Side-chain changes in a minibinder against nucleoside 2-deoxyribosyltransferase

The target was a nucleoside 2-deoxyribosyltransferase from the Patescibacteria group. Its site was built mostly from loops and helices, mixing aromatic and aliphatic side chains with charged ones.

Target sequence: MKYQYCIVSRWRNRKQVEELTQQIRKKNKTVYSFIEGDGANYALKDSEQKYEPEEFMKKYESIPDWKNDPRVSEIFKIDMDALKNSENVILLLPAGKSAHIEAGAAYGLGKKCIVIGEQKETESLYLIFDEFYTTSDDFIQSLN

Starting sequence of the 84-residue binder: GPRPFNEEENKIARETLLALMEAYAEAVDGGDEEGAEEAKQAILDLLRLAKAHKAEIFTSQFAYFLKDMAEDDPDFYDQIIGIL

Predicted complex (target, then binder):
């Protein structure tokens, strides 16, 4: 495996992800997260579009098809590759829908799943996690 | 049309976008609705400029910011997607 740990969370939690990353590395472990990831530096779409009046109305009636956007599928590939290349996957709360889906995917891939933080509501699917820690410090103290 | 951004311009654009995303988050966290709206408009303006110059600013951090916006501010998310 390329990484001992992969941290999944939401962007708003980025400062805590960064701190946890540094603490894991101080314990001589390898770790990946979106903060230091190889993000996709894609060029934005060409802004030059020409309209006839009737074509203008067609444009506003069109809905972008994110499912076929190669920038979206590349980010998906990067996210999935990070999970596949890691031994353990850490969900750092608070987190959103995407990070929870990533944790579920990690469980399906046979990864050891760890959650840090409190989930106050009962959620049976949290049984995908092998280890529960209240704080990052508690997790770090558990490392050899 | 305008010439594509070079490597240094792309770096500045990425750094500016990150700073604006942080300003938006700080405004929202502080309940500063005017500051949040100003940050949103600055982000949209930067993205329009970046699009005109084919700038390389679609980073992992920006992608994760969009995931947050899809949940937290769907109207703003839609505005961003409309530019990309």

All structures and effects on binding were computational predictions about the interface, not measurements.

In the starting model, binder Met21, Glu22 and Ala25 on helix 1 and Gln61, Tyr64, Phe65 and Asp68 on helix 3 surrounded target Trp11. Each design was made from the best sequence up to that point, the parent sequence, and compared with it.

With Tyr64Arg + Asp68Phe + Glu71Gln, predicted binding deteriorated sharply. On helix 3, Tyr64 had packed against target Trp11 and Phe34, Asp68 had formed a salt bridge with target Arg10, and Glu71 had hydrogen-bonded to the backbone of target Lys97. The design could not be placed reliably. Losing both ring packing and charge pairing was a plausible cause, though no single mutation could be blamed.

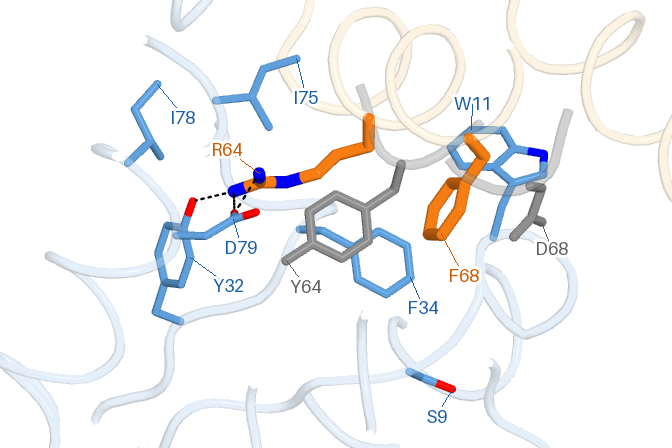
Tyr64Arg and Asp68Phe near target Trp11, Phe34 and Asp79, with old side chains gray, new ones orange and target residues blue. Dashes in these pictures mark polar contacts in a single prediction; the text follows the consensus of the predictions, so the two can differ.

Lys54Arg left the binder's predicted hold about as it was. This loop lysine had only grazed target Ala43 and Asp46, and arginine kept the charge without finding a lasting partner. Binder Lys51 lost its packing against target Leu44 at no evident cost. The mutation was not kept.

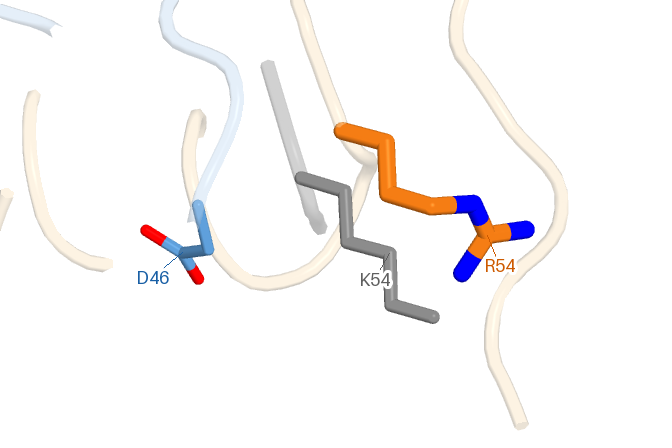
Lys54Arg beside target Asp46.

Arg14Leu + Ala55Gly + Met69Arg was predicted to destabilize the complex greatly. Binder Arg14 on helix 1 had brushed target Asn41, loop residue Ala55 had lain at the edge of target Tyr42 to Leu44, and Met69 on helix 3 had made no stable contact. No dependable pose emerged, and those faint contacts did not explain so large a loss.

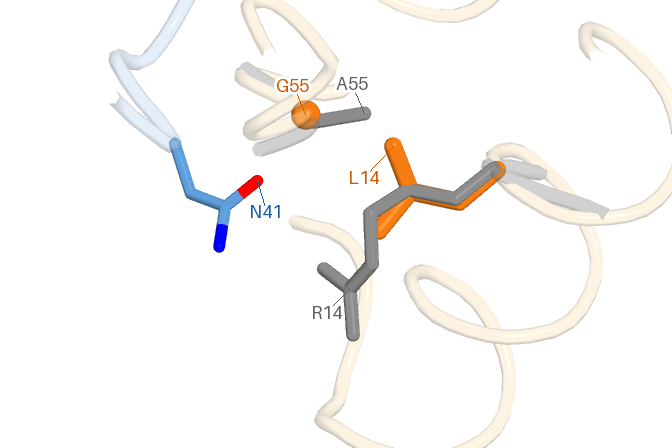
Ala55Gly and Arg14Leu laid onto the parent pose, with target Asn41.

For Arg14His + Glu22Trp + Asp29Glu, all on helix 1, computed affinity was far lower than that of the parent sequence. Binder Arg14 and Asp29 had been marginal, but Glu22 had rested against target Trp11 and paired with target Arg14. Replacing that acid with a bulky neutral ring may have been costly, although the new arrangement was too uncertain to interpret.

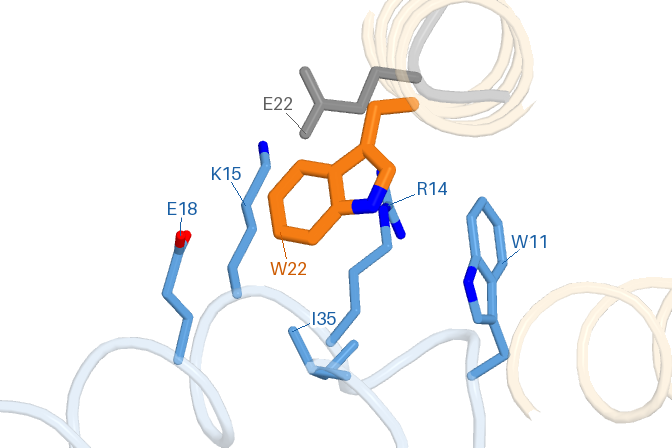
Glu22Trp with target Trp11, Arg14 and Lys15.

After Val28Tyr + Lys54Trp + Phe58Leu, the binder showed a predicted loss in affinity. Val28 on helix 1 and Lys54 had scarcely reached the target, whereas loop residue Phe58 had lain against target Arg71 and Ile75. Leucine may have covered that surface less well, or the new rings may have fitted poorly; without a reliable pose, the question stayed open.

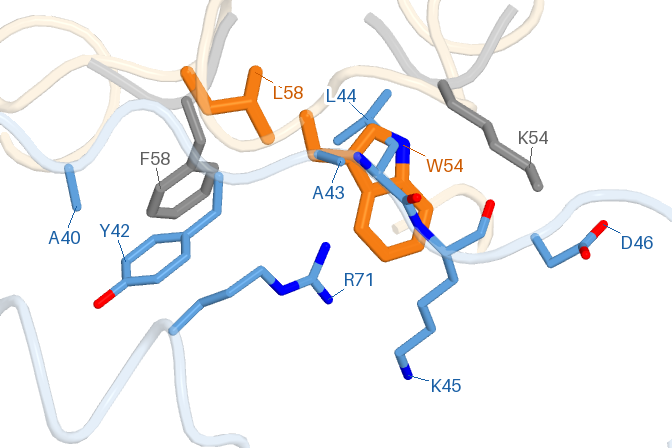
Phe58Leu and Lys54Trp laid onto the parent pose, near target Leu44, Asp46 and Arg71.

Leu18Trp + Asp68Tyr + Glu71Leu was judged far worse in modelled binding. Leu18 on helix 1 had only skimmed target Trp11. Asp68, besides its salt bridge, had hydrogen-bonded to the backbone of target Trp11 and Arg12, much as Glu71 had at target Lys97. No convincing complex was obtained, consistent with these basic target loops preferring carboxylates to bulky or greasy groups.

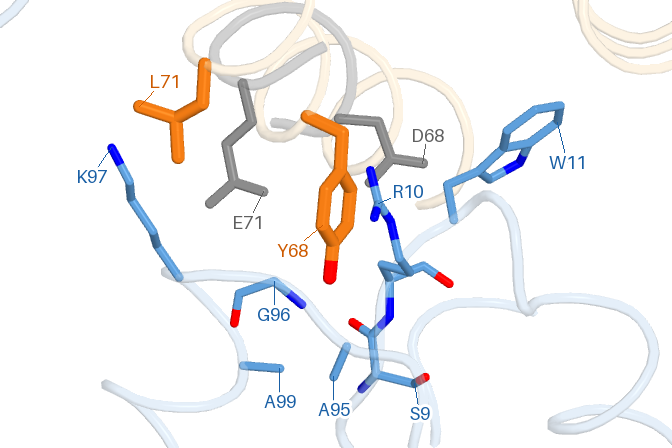
Asp68Tyr and Glu71Leu laid onto the parent pose, near target Arg10, Trp11 and Lys97.

With Asp29Glu + Tyr64Ser + Lys67Thr, predicted binding deteriorated. Asp29 had hardly met target Arg12, but Tyr64 and Lys67 had both engaged target Asp79, by a hydrogen bond and a salt bridge respectively. Serine and threonine were probably too short to do the same, and serine offered no ring to target Trp11 and Phe34. The binder's placement was uncertain.

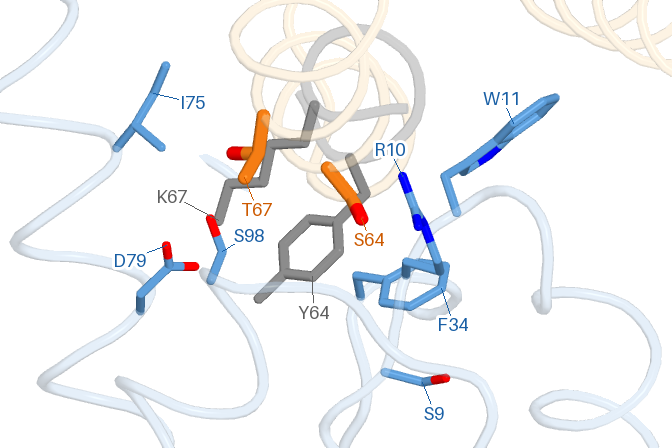
Tyr64Ser and Lys67Thr with target Trp11, Phe34, Asp79 and Ser98.

Ala52Tyr left the computed grip on the target essentially unchanged. Neither residue at this helix 2 position made a persistent target contact, so the added ring apparently had nothing to contribute. The parent sequence stayed.

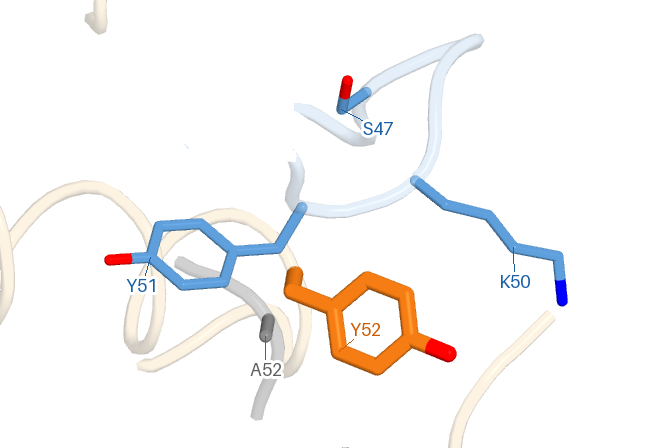
Ala52Tyr with target Ser47, Lys50 and Tyr51.

Leu18Phe + Ala25Glu + Glu56Ser destabilized the modelled complex. Ala25 had sat against target Trp11, with Leu18 at its fringe, and loop residue Glu56 had touched target Asn41. A long, charged side chain may have suited the indole less well than alanine's methyl group, but there was no trustworthy pose, and the mutations were not tested apart.

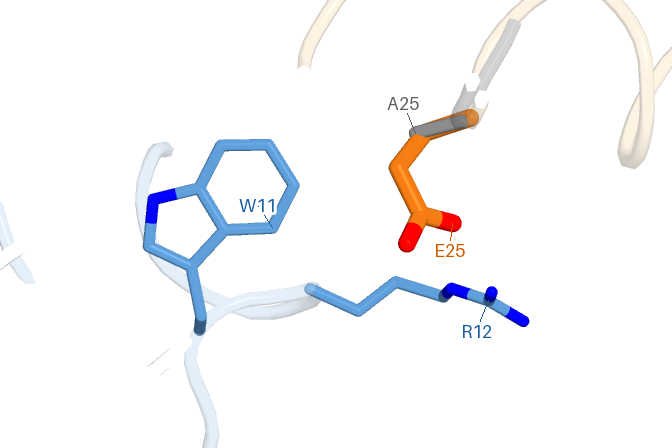
Ala25Glu laid onto the parent pose, beside target Trp11 and Arg12.

The predicted affinity of Glu22Asp was lower than that of the parent sequence. Aspartate kept the salt bridge to target Arg14 but no longer packed against it or target Trp11. The binder shifted, losing contacts with target Asn41, Leu44 and Ile75. Charge alone seemed insufficient here, with glutamate's extra methylene probably supplying reach and packing.

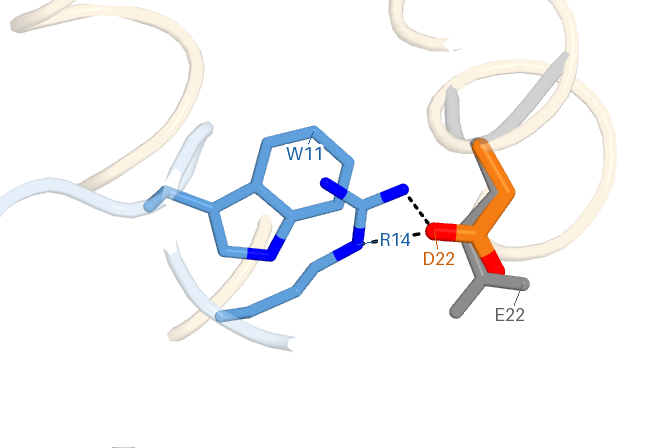
Glu22Asp with target Trp11 and Arg14, the old binder laid onto the new pose.

After Gly1Ala + Lys51Leu + Lys54Leu, expected affinity was about level with the parent sequence. Position 1 stayed out of the interface. Lys51 on helix 2 had leaned on target Leu44 and Lys45; now both new leucines met target Met57, while binder Leu84 lost its packing with target Leu44. One patch seemed to have been traded for another, and the mutations were not retained.

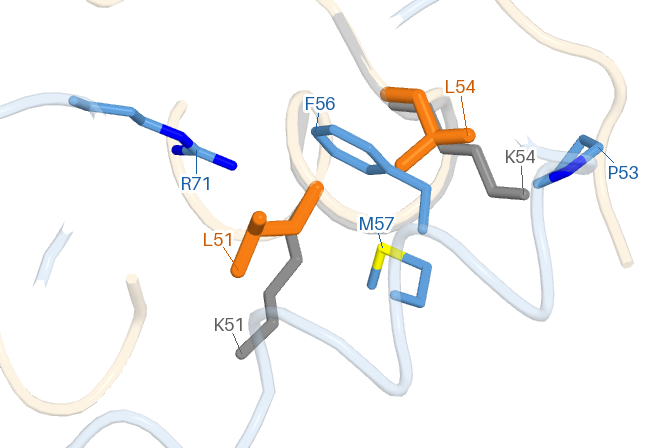
Lys51Leu and Lys54Leu near target Phe56 and Met57, the old binder laid onto the new pose.

Val28Leu + Ser60Arg + Lys67Gln was judged better in predicted binding and became the parent sequence. Ser60 on helix 3 had contacted target Phe34. Arginine instead hydrogen-bonded to target Tyr32, packed against target Ala40 and Ile78, and made a main-chain hydrogen bond with that alanine. Leu28 settled against target Arg12, and Gln67 exchanged the salt bridge to target Asp79 for a hydrogen bond to target Ser98. As the pose shifted, binder Phe58 gained packing and a backbone hydrogen bond with target Leu44, and binder Tyr64 replaced it against target Ile75. The credit belonged to the set as a whole.

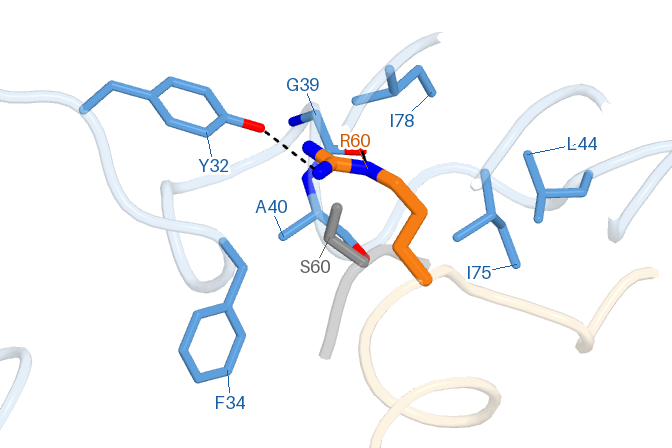
Ser60Arg among target Tyr32, Phe34, Ala40 and Ile78.

With Arg60Ile, computed binding fell steeply from that of the new parent sequence. Isoleucine packed against target Ile75 and Ile78, but the hydrogen bonds to target Tyr32 and Ala40 vanished, as did that between binder Phe58 and target Leu44. Hydrophobic contact apparently could not replace a long side chain with a polar tip.

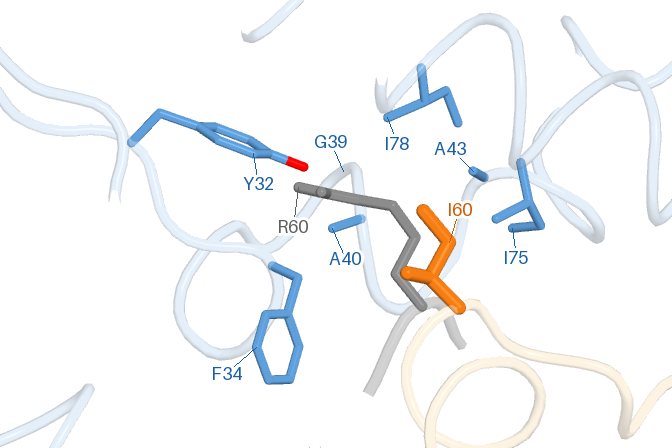
Arg60Ile with target Tyr32, Ala40, Ile75 and Ile78.

Glu22Leu + Phe58Trp + Glu71Ile left the predicted hold much looser. It removed the carboxylates that had met target Arg14 and the backbone of target Lys97, and enlarged the ring lying against target Leu44 and Arg71. Lost polar contacts or crowding could have been responsible, but the design found no well-defined position.

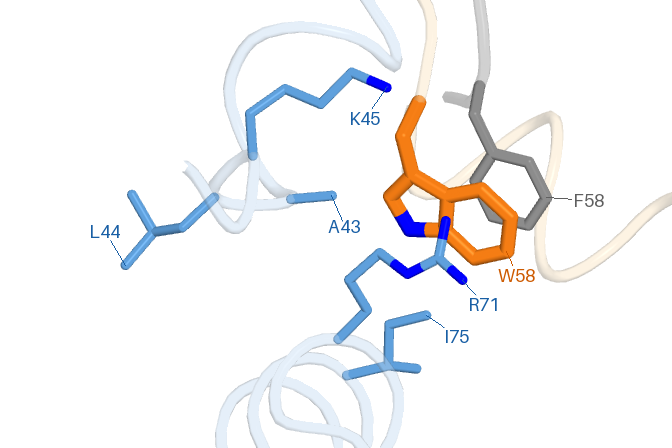
Phe58Trp near target Leu44, Lys45, Arg71 and Ile75.

Glu71Ala was predicted to destabilize the complex. Glutamate had lain along target Lys97 and hydrogen-bonded to its backbone, whereas alanine made no lasting contact. Binder Asp68 also lost its packing with target Trp11. This single mutation suggested that Glu71 helped secure that end of helix 3.

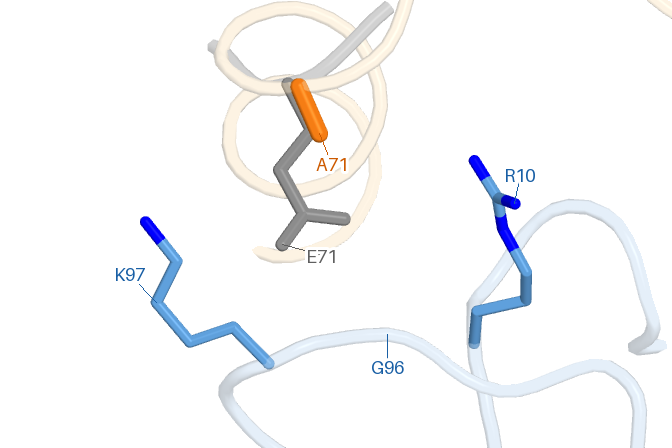
Glu71Ala with target Arg10, Gly96 and Lys97.

The computed affinity of Glu26Asp was higher, and the mutation was carried forward. Glutamate at this helix 1 position had found no regular partner, but aspartate formed salt bridges with target Arg14 and Lys15. Binder Arg14 also gained packing against target Ala43. With the charge unchanged, the shorter side chain probably positioned its carboxylate better.

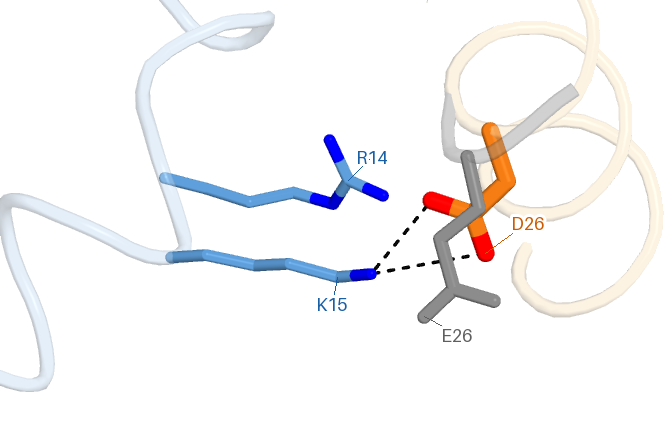
Glu26Asp with target Arg14 and Lys15.

After Arg60Tyr, the binder showed a large predicted loss in affinity. Tyrosine packed against target Phe34, Ile75 and Ile78 and hydrogen-bonded to target Asp79, but gave up the links to target Tyr32 and Ala40. As with isoleucine, binder Tyr64 lost contact with target Ile75. Arginine's particular partners seemed to matter more than simply filling the space.

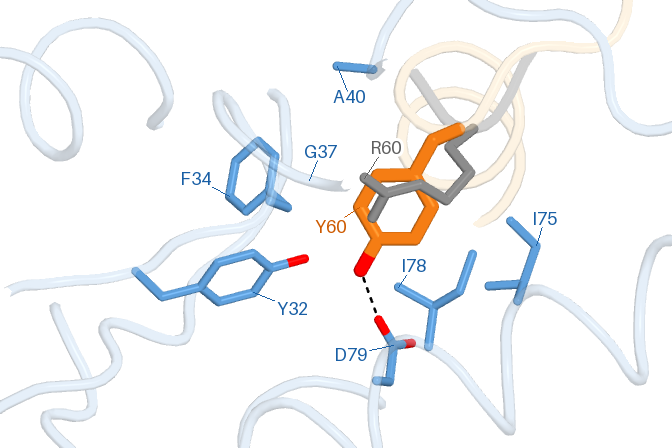
Arg60Tyr among target Tyr32, Phe34, Ile75, Ile78 and Asp79.

Ala55Gly alone was judged better in modelled binding and joined the parent sequence. Neither residue held a target contact, and binder Arg60 lost its backbone hydrogen bond to target Ala40, so the contacts did not explain the gain. Glycine may have eased the loop's conformation. Its earlier poor showing had come with other mutations and on a different parent sequence.

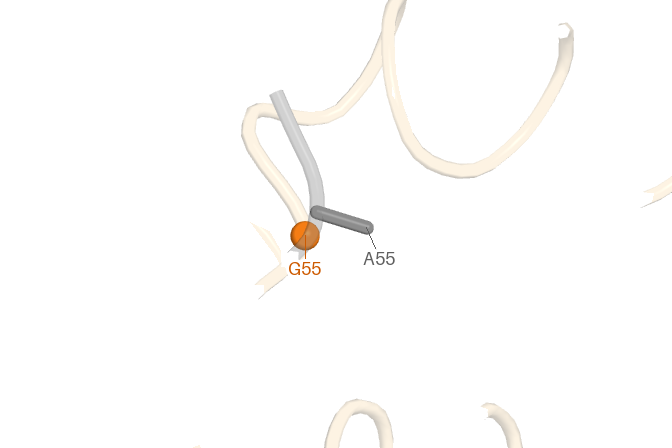
Ala55Gly, with no target residue close enough to be drawn.

With Asn6Thr + Leu18Gln + Gln61Asn, predicted binding deteriorated. Loop position 6 stayed clear of the target, and Gln18 picked up target Ala40. Gln61 had hydrogen-bonded to and packed against target Trp11, whereas the shorter asparagine met target Gly39 and Ala40 instead. Those additions may not have repaid the loss at the tryptophan, though Gln61Asn was not tested alone.

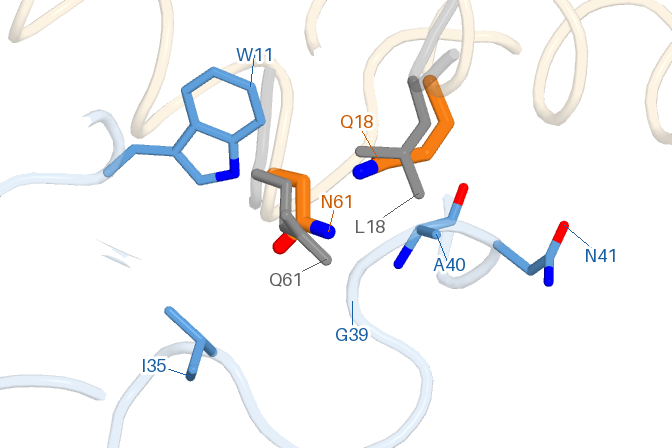
Gln61Asn and Leu18Gln with target Trp11, Gly39 and Ala40.

The best design carried Glu26Asp + Val28Leu + Ala55Gly + Ser60Arg + Lys67Gln. Its interface was modelled with confidence, and its predicted binding was far better than that of the starting design.

Its sequence: GPRPFNEEENKIARETLLALMEAYADALDGGDEEGAEEAKQAILDLLRLAKAHKGEIFTRQFAYFLQDMAEDDPDFYDQIIGIL

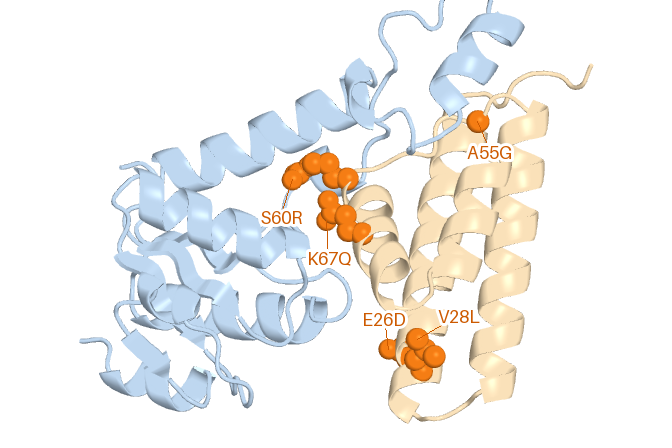
The whole final complex, target pale blue and binder pale orange, with side chains that differ from the start as orange spheres.

The predictions favored a binder that enclosed target Trp11 with Met21, Glu22, Ala25, Gln61, Tyr64 and Phe65, and met the target's basic residues with acids. Binder Asp68 and Asp72 paired with target Arg10, Asp29 with target Arg12, and Asp26 with target Arg14 and Lys15, while Glu71 reached the backbone of target Lys97. Length mattered as well as charge, with glutamate preferred to aspartate at binder position 22 and the reverse at 26.

They also favored arginine at binder position 60, reaching target Tyr32, and glycine at 55. Support for binder Leu28, Phe58, Gln61, Tyr64, Gln67 and Asp68 was less direct, resting on contacts and combined mutations. Changes at binder positions 51, 52 and 54 brought no predicted benefit. The changes to avoid were isoleucine or tyrosine at 60, uncharged replacements for the interface acids, and disturbance of the side chains around target Trp11.